# Stepwise changes to a minibinder against Methanosphaera riboflavin kinase

Target, riboflavin kinase (possibly a single domain): MLSFEGKVSSGLQKAGQFMEKEVYKKQYLDKLGFIPYHGTLNIKLSNNITLNLDNLHDKLKRIHGNGSFGDVLFLEAYLSTIDEKITKKGAILFPVKTVYDTDTLEYVSSEKLRDTLNLKDGDKVIIKIEK

Starting 70-residue minibinder: MSEEERLERFVLRQIIKVLVANLVEEGEATDETLLSIADTMNEKTKEIFYDTAGRFGFSEEEIEAARESQ

In silico complex, binder last:
Amino acid sequence: MLSFEGKVSSGLQKAGQFMEKEVYKKQYLDKLGFIPYHGTLNIKLSNNITLNLDNLHDKLKRIHGNGSFGDVLFLEAYLSTIDEKITKKGAILFPVKTVYDTDTLEYVSSEKLRDTLNLKDGDKVIIKIEK
Amino acid sequence: MSEEERLERFVLRQIIKVLVANLVEEGEATDETLLSIADTMNEKTKEIFYDTAGRFGFSEEEIEAARESQ
């Protein structure tokens, strides 16, 4: 299992604009099981991390873009409040066509997690990826 | 290298870039931290991790100390 602690951060939402496009929505619903809320939660990582990822390729999924929009890779995950009392299924997004370096991961859910989990910049979260 | 392997390496590199950048930003880029994180990784991921750490200004001494402690 991959597990890490992160902090909610403001950042570029490179993947966020993709989620509203019709070509992406159908694929997210089919491959991820929900249509993502049209914004991402940006997460900075800490040294409190476990990266034991055997067979990562088996968990990695791909949303195909078109001539104007690049592909997006994703890993299904669970995001929890730091006390682990509330957990929301979602995914970490990795836009393949990157123009900017980023210092955050982008996480998506069917919900606006800032609102439903009452998260502000600097608040800690836990992200886990199933084996 | 297959496309599957290329995509896997791309994702691992992105996660590691975010992690390393945040460790450097917070002043936590030490050999102790490198060792602790590397212990969570398979050998392929460790190679990518140490390569990325070198690119972000971890010293050769910090990287070598972490490798020797495995």

Binder helix 1 lay across a hydrophobic patch including target Leu45, Ile49, Leu51, Leu73 and Phe94, bordered by charged side chains. Helix 2 met the target segment from Asn47 to Thr50. All structures and outcomes here were computational predictions, untested by experiment.

Each step altered the template, meaning the best design up to that point. Residues belong to the binder unless marked as the target's.

## Step 1: Gln14Glu + Thr40Ser

Gln14 rested against target Phe94, and Thr40 against target Thr50. The changes were predicted to be neutral and were not kept. Glu14 preserved the aromatic contact, while Ser40 only grazed the target, suggesting that threonine's methyl group mattered little.

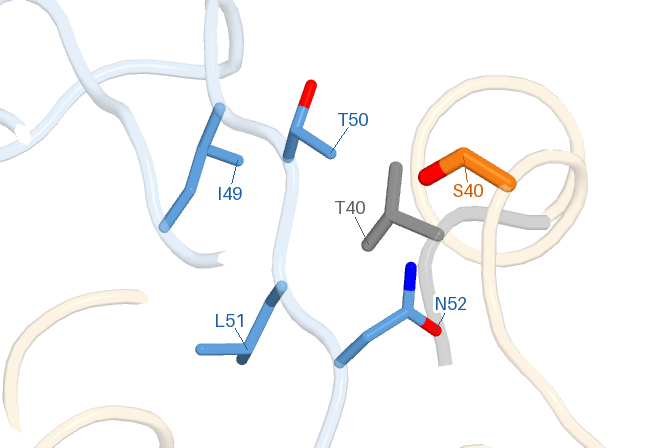
Thr40Ser (old side chain gray, new orange) with target Ile49, Thr50, Leu51 and Asn52 in blue. In every panel, a dashed line is a polar contact in that particular model; the discussion ignores those that don't recur across predictions.

## Step 2: Glu4Pro + Leu7Glu

Glu4 touched target His57, and Leu7 lay against target Arg62 and Leu73. The variant outperformed the template in silico and replaced it. Pro4 retained the histidine contact; Glu7 still met target Leu73 and formed a salt bridge with target Arg62. Charge pairing plausibly helped, although proline can also suit a helix's first turn.

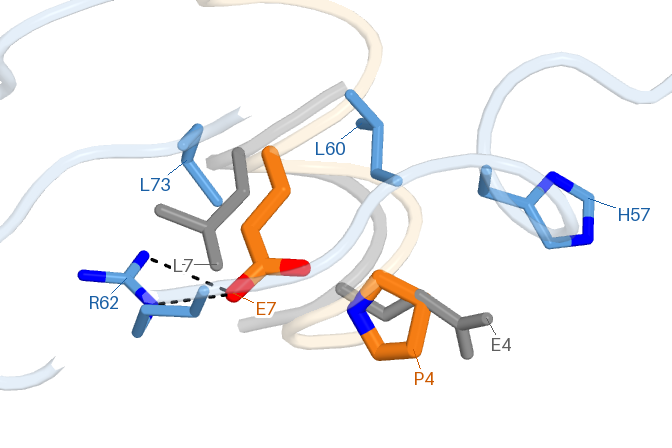
Glu4Pro + Leu7Glu with target His57, Leu60, Arg62 and Leu73.

## Step 3: Glu7Tyr + Met41Val

Glu7 paired with target Arg62, while the loop residue Met41 contacted target Leu51. This variant ranked far worse and could not be placed reliably on the target. Removing the charge or shortening the hydrophobic side chain may have been responsible.

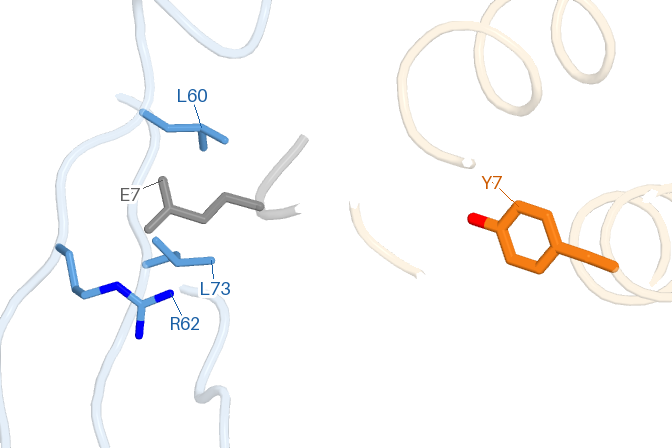
Glu7Tyr overlaid on the template's pose, with target Leu60, Arg62 and Leu73.

## Step 4: Lys17Arg + Thr40Arg

Lys17 formed a salt bridge with target Asp101; Thr40 touched target Thr50 and hydrogen-bonded to the adjoining backbone. The pair was predicted to boost binding and entered the template. Arg17 had no stable partner in this model, but Arg40 bonded to the target backbone at Asn47, Ile49 and Leu51. Arginine's reach and multiple donors probably suited the exposed carbonyls, though neither change was tested alone.

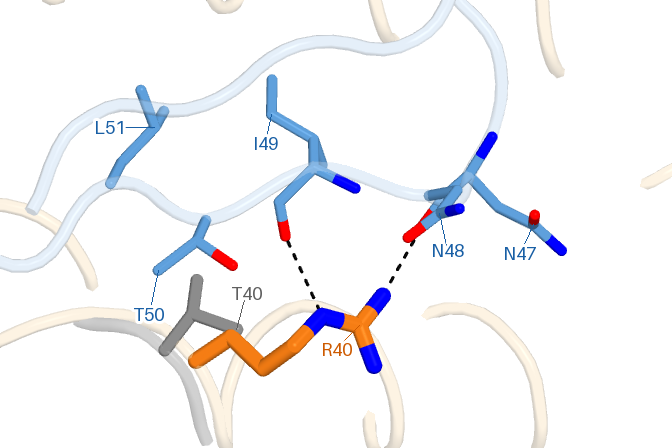
Thr40Arg beside target residues Asn47 to Leu51.

## Step 5: Ile37Leu + Asn42Glu

Ile37 sat against target Asn47 and Ile49, and Asn42, in the loop, hydrogen-bonded to target Leu51, Leu53 and Asp54. The changes were predicted to be strongly deleterious. Leu37 disengaged, and Glu42 merely touched target Asn52. Lost packing, lost hydrogen bonds and repulsion from target Asp54 could each have contributed.

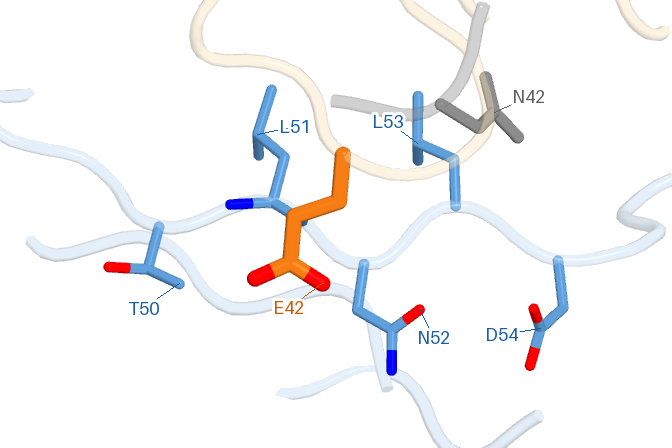
Asn42Glu beside target residues Thr50 to Asp54.

## Step 6: Ile37Val + Glu62Asp

Ile37 contacted target Asn47 and Ile49, whereas Glu62, in helix 4, had no lasting contact. The variant ranked better and became the template. Val37 kept both partners, Asp62 remained unengaged, and Leu23 added target Ser46. These small differences did not clearly explain the gain.

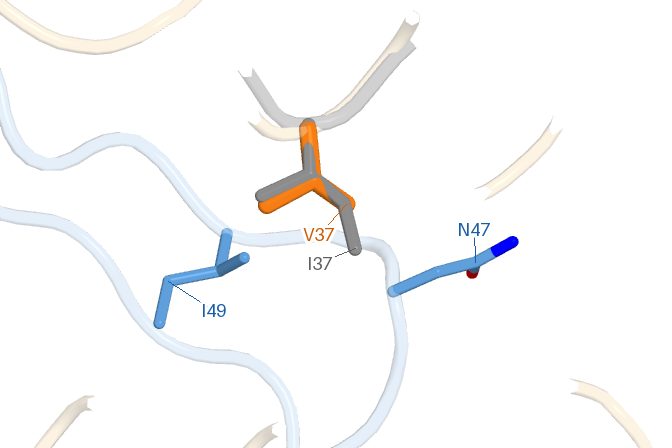
Ile37Val with target Asn47 and Ile49.

## Step 7: Gln14Ala + Glu43Pro

Gln14 leaned on target Phe94; Glu43, in helix 3, had no regular partner. The design underperformed in silico. Ala14 kept its contact and added target Val99, so the cost may have come from proline constraining the backbone next to Asn42.

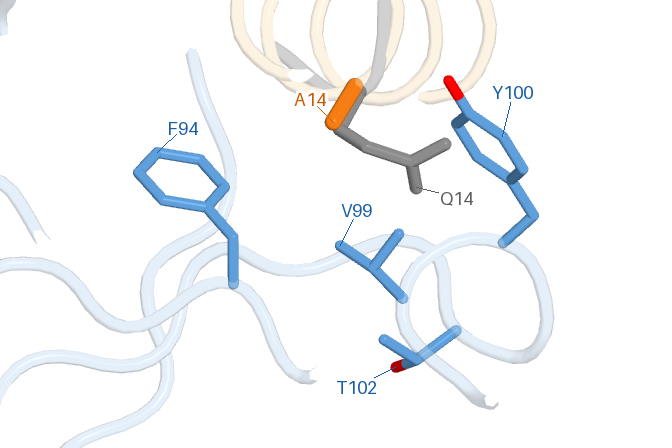
Gln14Ala with target Phe94, Val99, Tyr100 and Thr102.

## Step 8: Gln14Ala + Ala21Ile

In helix 1, Gln14 met target Phe94, while Ala21 made no consistent contact. The variant ranked about level with the template, which was retained. Ala14 reached target Phe94, Val99 and Tyr100, and Ile21 brushed target Asp103. Alanine thus seemed tolerated, casting further suspicion on proline in step 7.

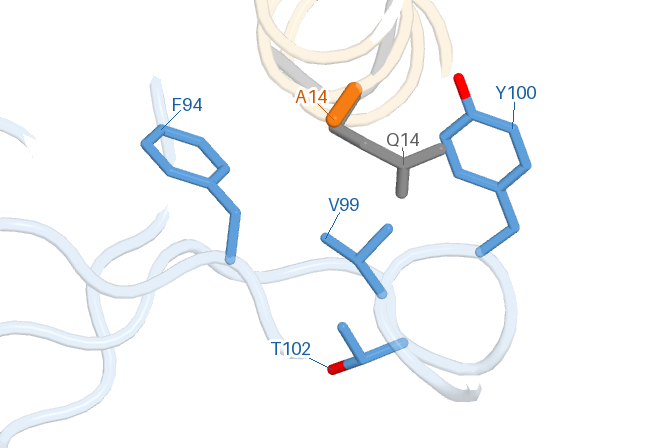
Gln14Ala near target Phe94, Val99, Tyr100 and Thr102.

## Step 9: Ile15Leu + Arg40Ser

Ile15 nestled among target Phe4, Leu51 and Phe94, and Arg40 bonded to the target backbone. The pair was predicted to diminish binding. Leu15 instead contacted target Leu2, Phe94 and Leu105, while Ser40 lacked the bonds to target Asn47 and Ile49. Either altered hydrophobic fit or shorter reach could account for the decline.

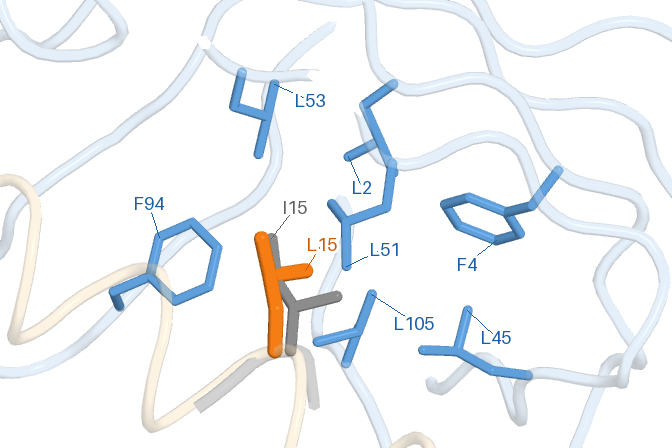
Ile15Leu amid target Leu2, Phe4, Leu51, Phe94 and Leu105.

## Step 10: Glu3Asp + Glu8Met

Glu3 paired with target Arg62; Glu8 touched target Leu56 and hydrogen-bonded to target His57. In silico, the variant underperformed by a wide margin. Asp3 lost the salt bridge, and Met8 kept the packing without the hydrogen bonds. This end of helix 1 appeared to favor long, polar side chains.

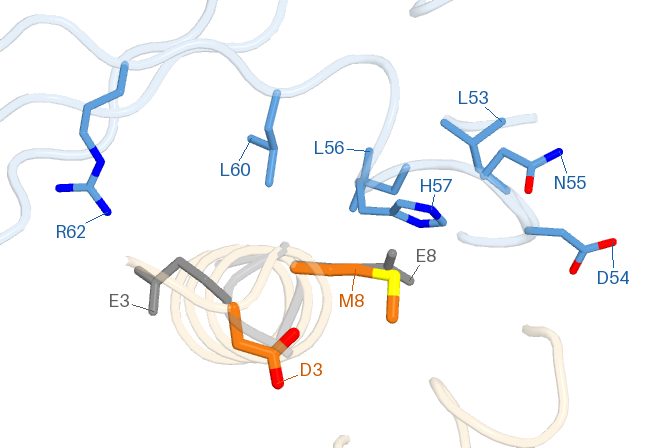
Glu3Asp + Glu8Met with target Leu56, His57 and Arg62.

## Step 11: Phe10Trp + Asn42Val

Phe10 covered target Leu73 and Val96, and Asn42 bonded to target Leu53 and Asp54. The design ranked far worse. Trp10 added target Phe94, but Val42 only skimmed target Leu51. Losing the loop's hydrogen bonds, as in step 5, was a likely cause, although tryptophan's bulk could also have interfered.

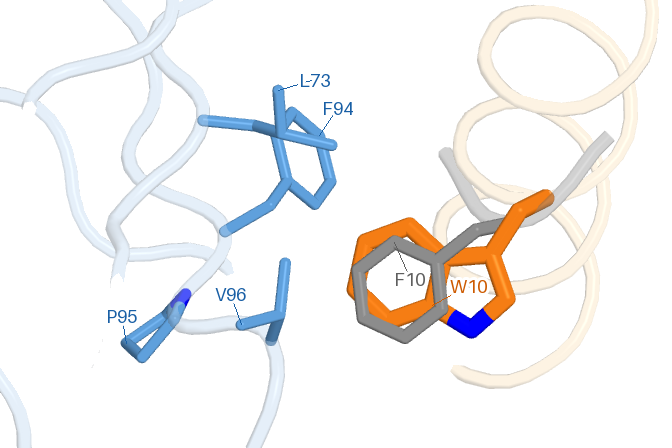
Phe10Trp with target Leu73, Phe94, Pro95 and Val96.

## Step 12: Leu12Phe + Met41Phe

Leu12 contacted target Leu56, and Met41 target Leu51. A large drop in binding was predicted. Both rings kept those partners and Phe12 added target Leu53, but Glu8 lost a hydrogen bond to target His57 and Val11 left target Leu73. The rigid rings may have disturbed neighboring contacts.

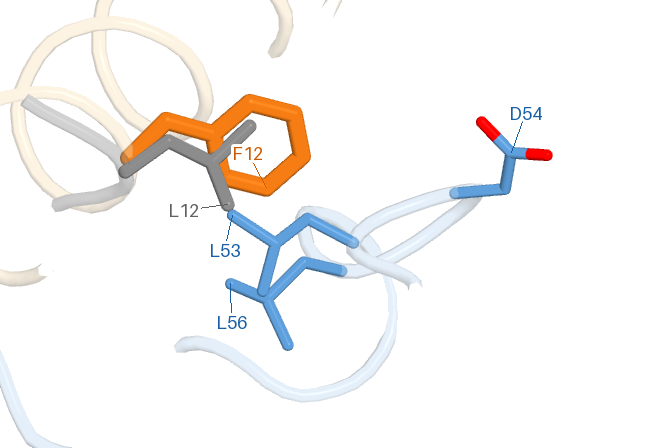
Leu12Phe with target Leu53, Asp54 and Leu56.

## Step 13: Leu19Lys + Asn22Thr

Leu19 lay on target Leu45 and Ile49; Asn22 bridged the backbones of target Leu45 and Asp103. The combination was predicted to be highly deleterious. Lys19 traded target Ile49 for a backbone bond to target Ser46, and Thr22 bonded only to target Leu45. Charge on a hydrophobic patch and the broken bridge were both plausible penalties.

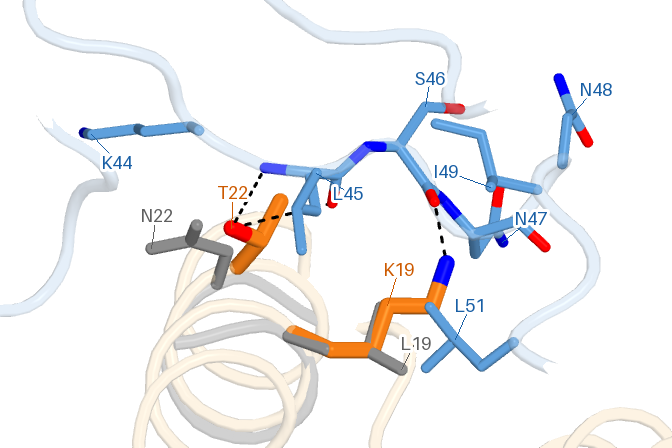
Leu19Lys + Asn22Thr with target Lys44, Leu45, Ser46 and Ile49.

## Step 14: Pro4Tyr + Arg40Leu

Pro4 touched target His57, and Arg40 bonded to target Asn47, Ile49 and Leu51. The variant ranked much worse. Tyr4 preserved the histidine contact, but of the three bonds Leu40 retained only the main-chain one to target Leu51. Leucine's lack of side-chain donors probably mattered, possibly alongside the loss of proline.

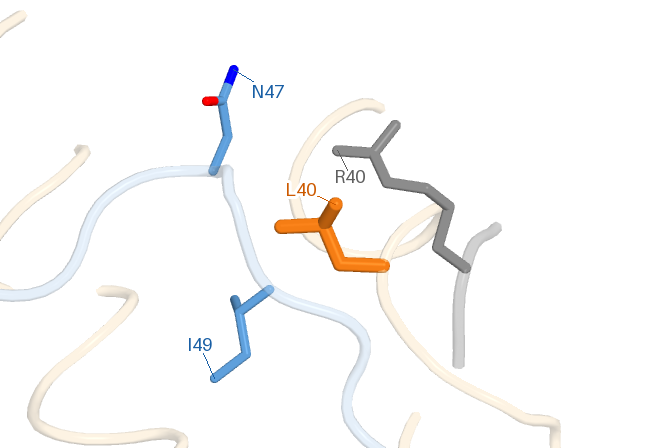
Arg40Leu with target Asn47 and Ile49, the template overlaid on the new pose.

## Step 15: Asn22Trp + Val37Trp

Asn22 linked target Leu45 and Asp103, while Val37 met target Asn47 and Ile49. The pair was predicted to be deleterious. Trp22 spread across target Leu45, Ser46, Asn47 and Ile49, Trp37 reached target Leu51, and the binder shifted. The added bulk seemingly cost contacts elsewhere, including that of Ile15 with target Leu51.

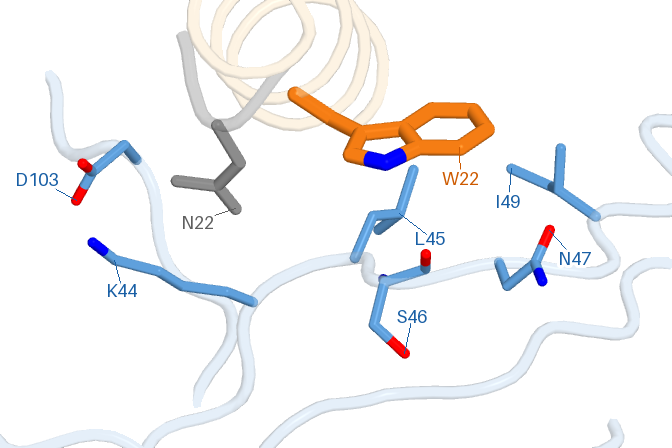
Asn22Trp with target Leu45, Ser46, Asn47, Ile49 and Asp103.

## Step 16: Leu19Arg + Thr45Glu

Leu19 covered target Leu45 and Ile49; Thr45, in helix 3, touched target Leu51. The design underperformed severely in silico. Both new residues hydrogen-bonded to the target backbone, but Arg19 left target Leu45. Together with step 13, this suggested that polar bonds could not replace hydrophobic packing at position 19.

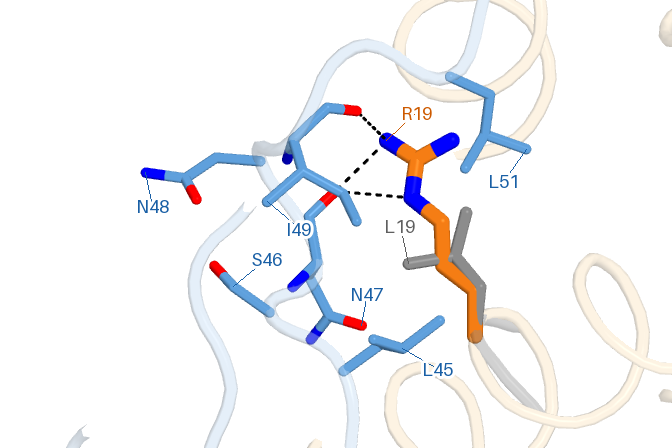
Leu19Arg with target Leu45, Asn47, Ile49 and Leu51.

## Step 17: Phe10Val + Ile15Arg

Phe10 contacted target Leu73 and Val96, and Ile15 target Phe4, Leu51 and Phe94. The changes were predicted to diminish binding sharply, and no dependable arrangement emerged. Burying arginine among nonpolar residues was a likely problem, perhaps compounded by removing the ring at position 10.

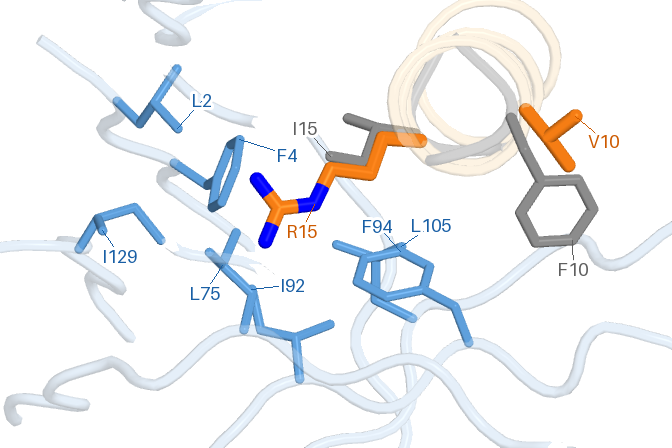
Phe10Val + Ile15Arg overlaid on the template's pose, with target Leu2, Phe4, Phe94 and Leu105.

## Step 18: Asp31His + Thr45Ala

Asp31, in helix 2, had no persistent partner, and Thr45 rested on target Leu51. The predicted effect was neutral, leaving the template unchanged. His31 stayed unengaged and Ala45 kept the contact, so the threonine hydroxyl appeared dispensable.

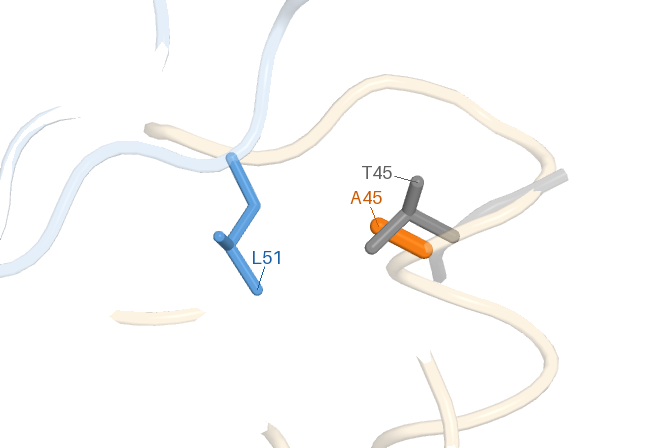
Thr45Ala beside target Leu51.

## Step 19: Val18Ala + Asn22Ser

Val18 fitted between target Leu45 and the target stretch from Thr102 to Leu105; Asn22 bonded to target Leu45 and Asp103. The variant ranked worse. Ala18 reached only target Thr104 and Leu105, and Ser22 lost the bond to target Asp103. The smaller side chains probably spanned this site less well.

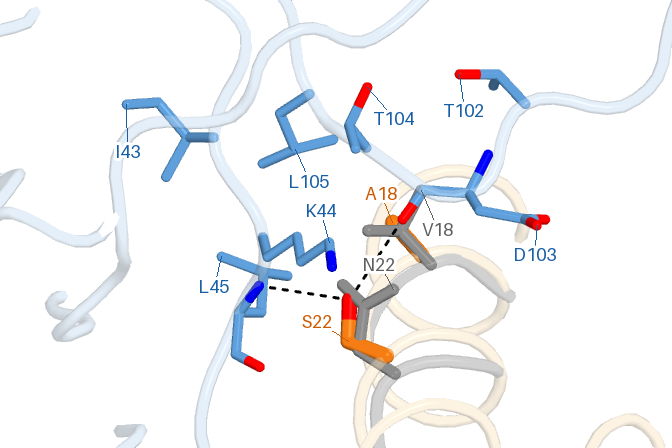
Val18Ala + Asn22Ser with target Lys44, Leu45 and Thr102 to Leu105.

## Final design and target preferences

The best design, from step 6, carried Glu4Pro + Leu7Glu + Lys17Arg + Ile37Val + Thr40Arg + Glu62Asp and ranked far better than the start. In its confidently predicted interface, Arg17 did pair with target Asp101.

Final sequence: MSEPEREERFVLRQIIRVLVANLVEEGEATDETLLSVADRMNEKTKEIFYDTAGRFGFSEEDIEAARESQ

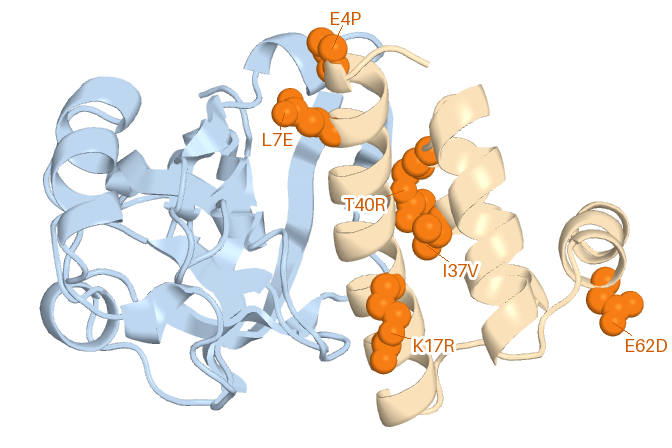
The final complex, with the target pale blue, the binder pale orange and changed side chains as orange spheres.

The predictions favored a hydrophobic face on helix 1, comprising Phe10, Val11, Leu12, Ile15, Val18 and Leu19, supported by Val37 and Met41. Around it, they favored glutamates at positions 3 and 7 for target Arg62, and at position 8 for target His57. Asn22, Arg40 and Asn42 supplied polar groups that reached the target backbone, while positions 14 and 45 appeared to tolerate alanine.

Because changes came in pairs, individual roles remained inferences. Overall, the predictions argued against positive charge at positions 15 and 19, bulky rings at 12, 22, 37 and 41, a smaller residue at 18, and sacrificing the hydrogen bonds at 8, 22, 40 and 42.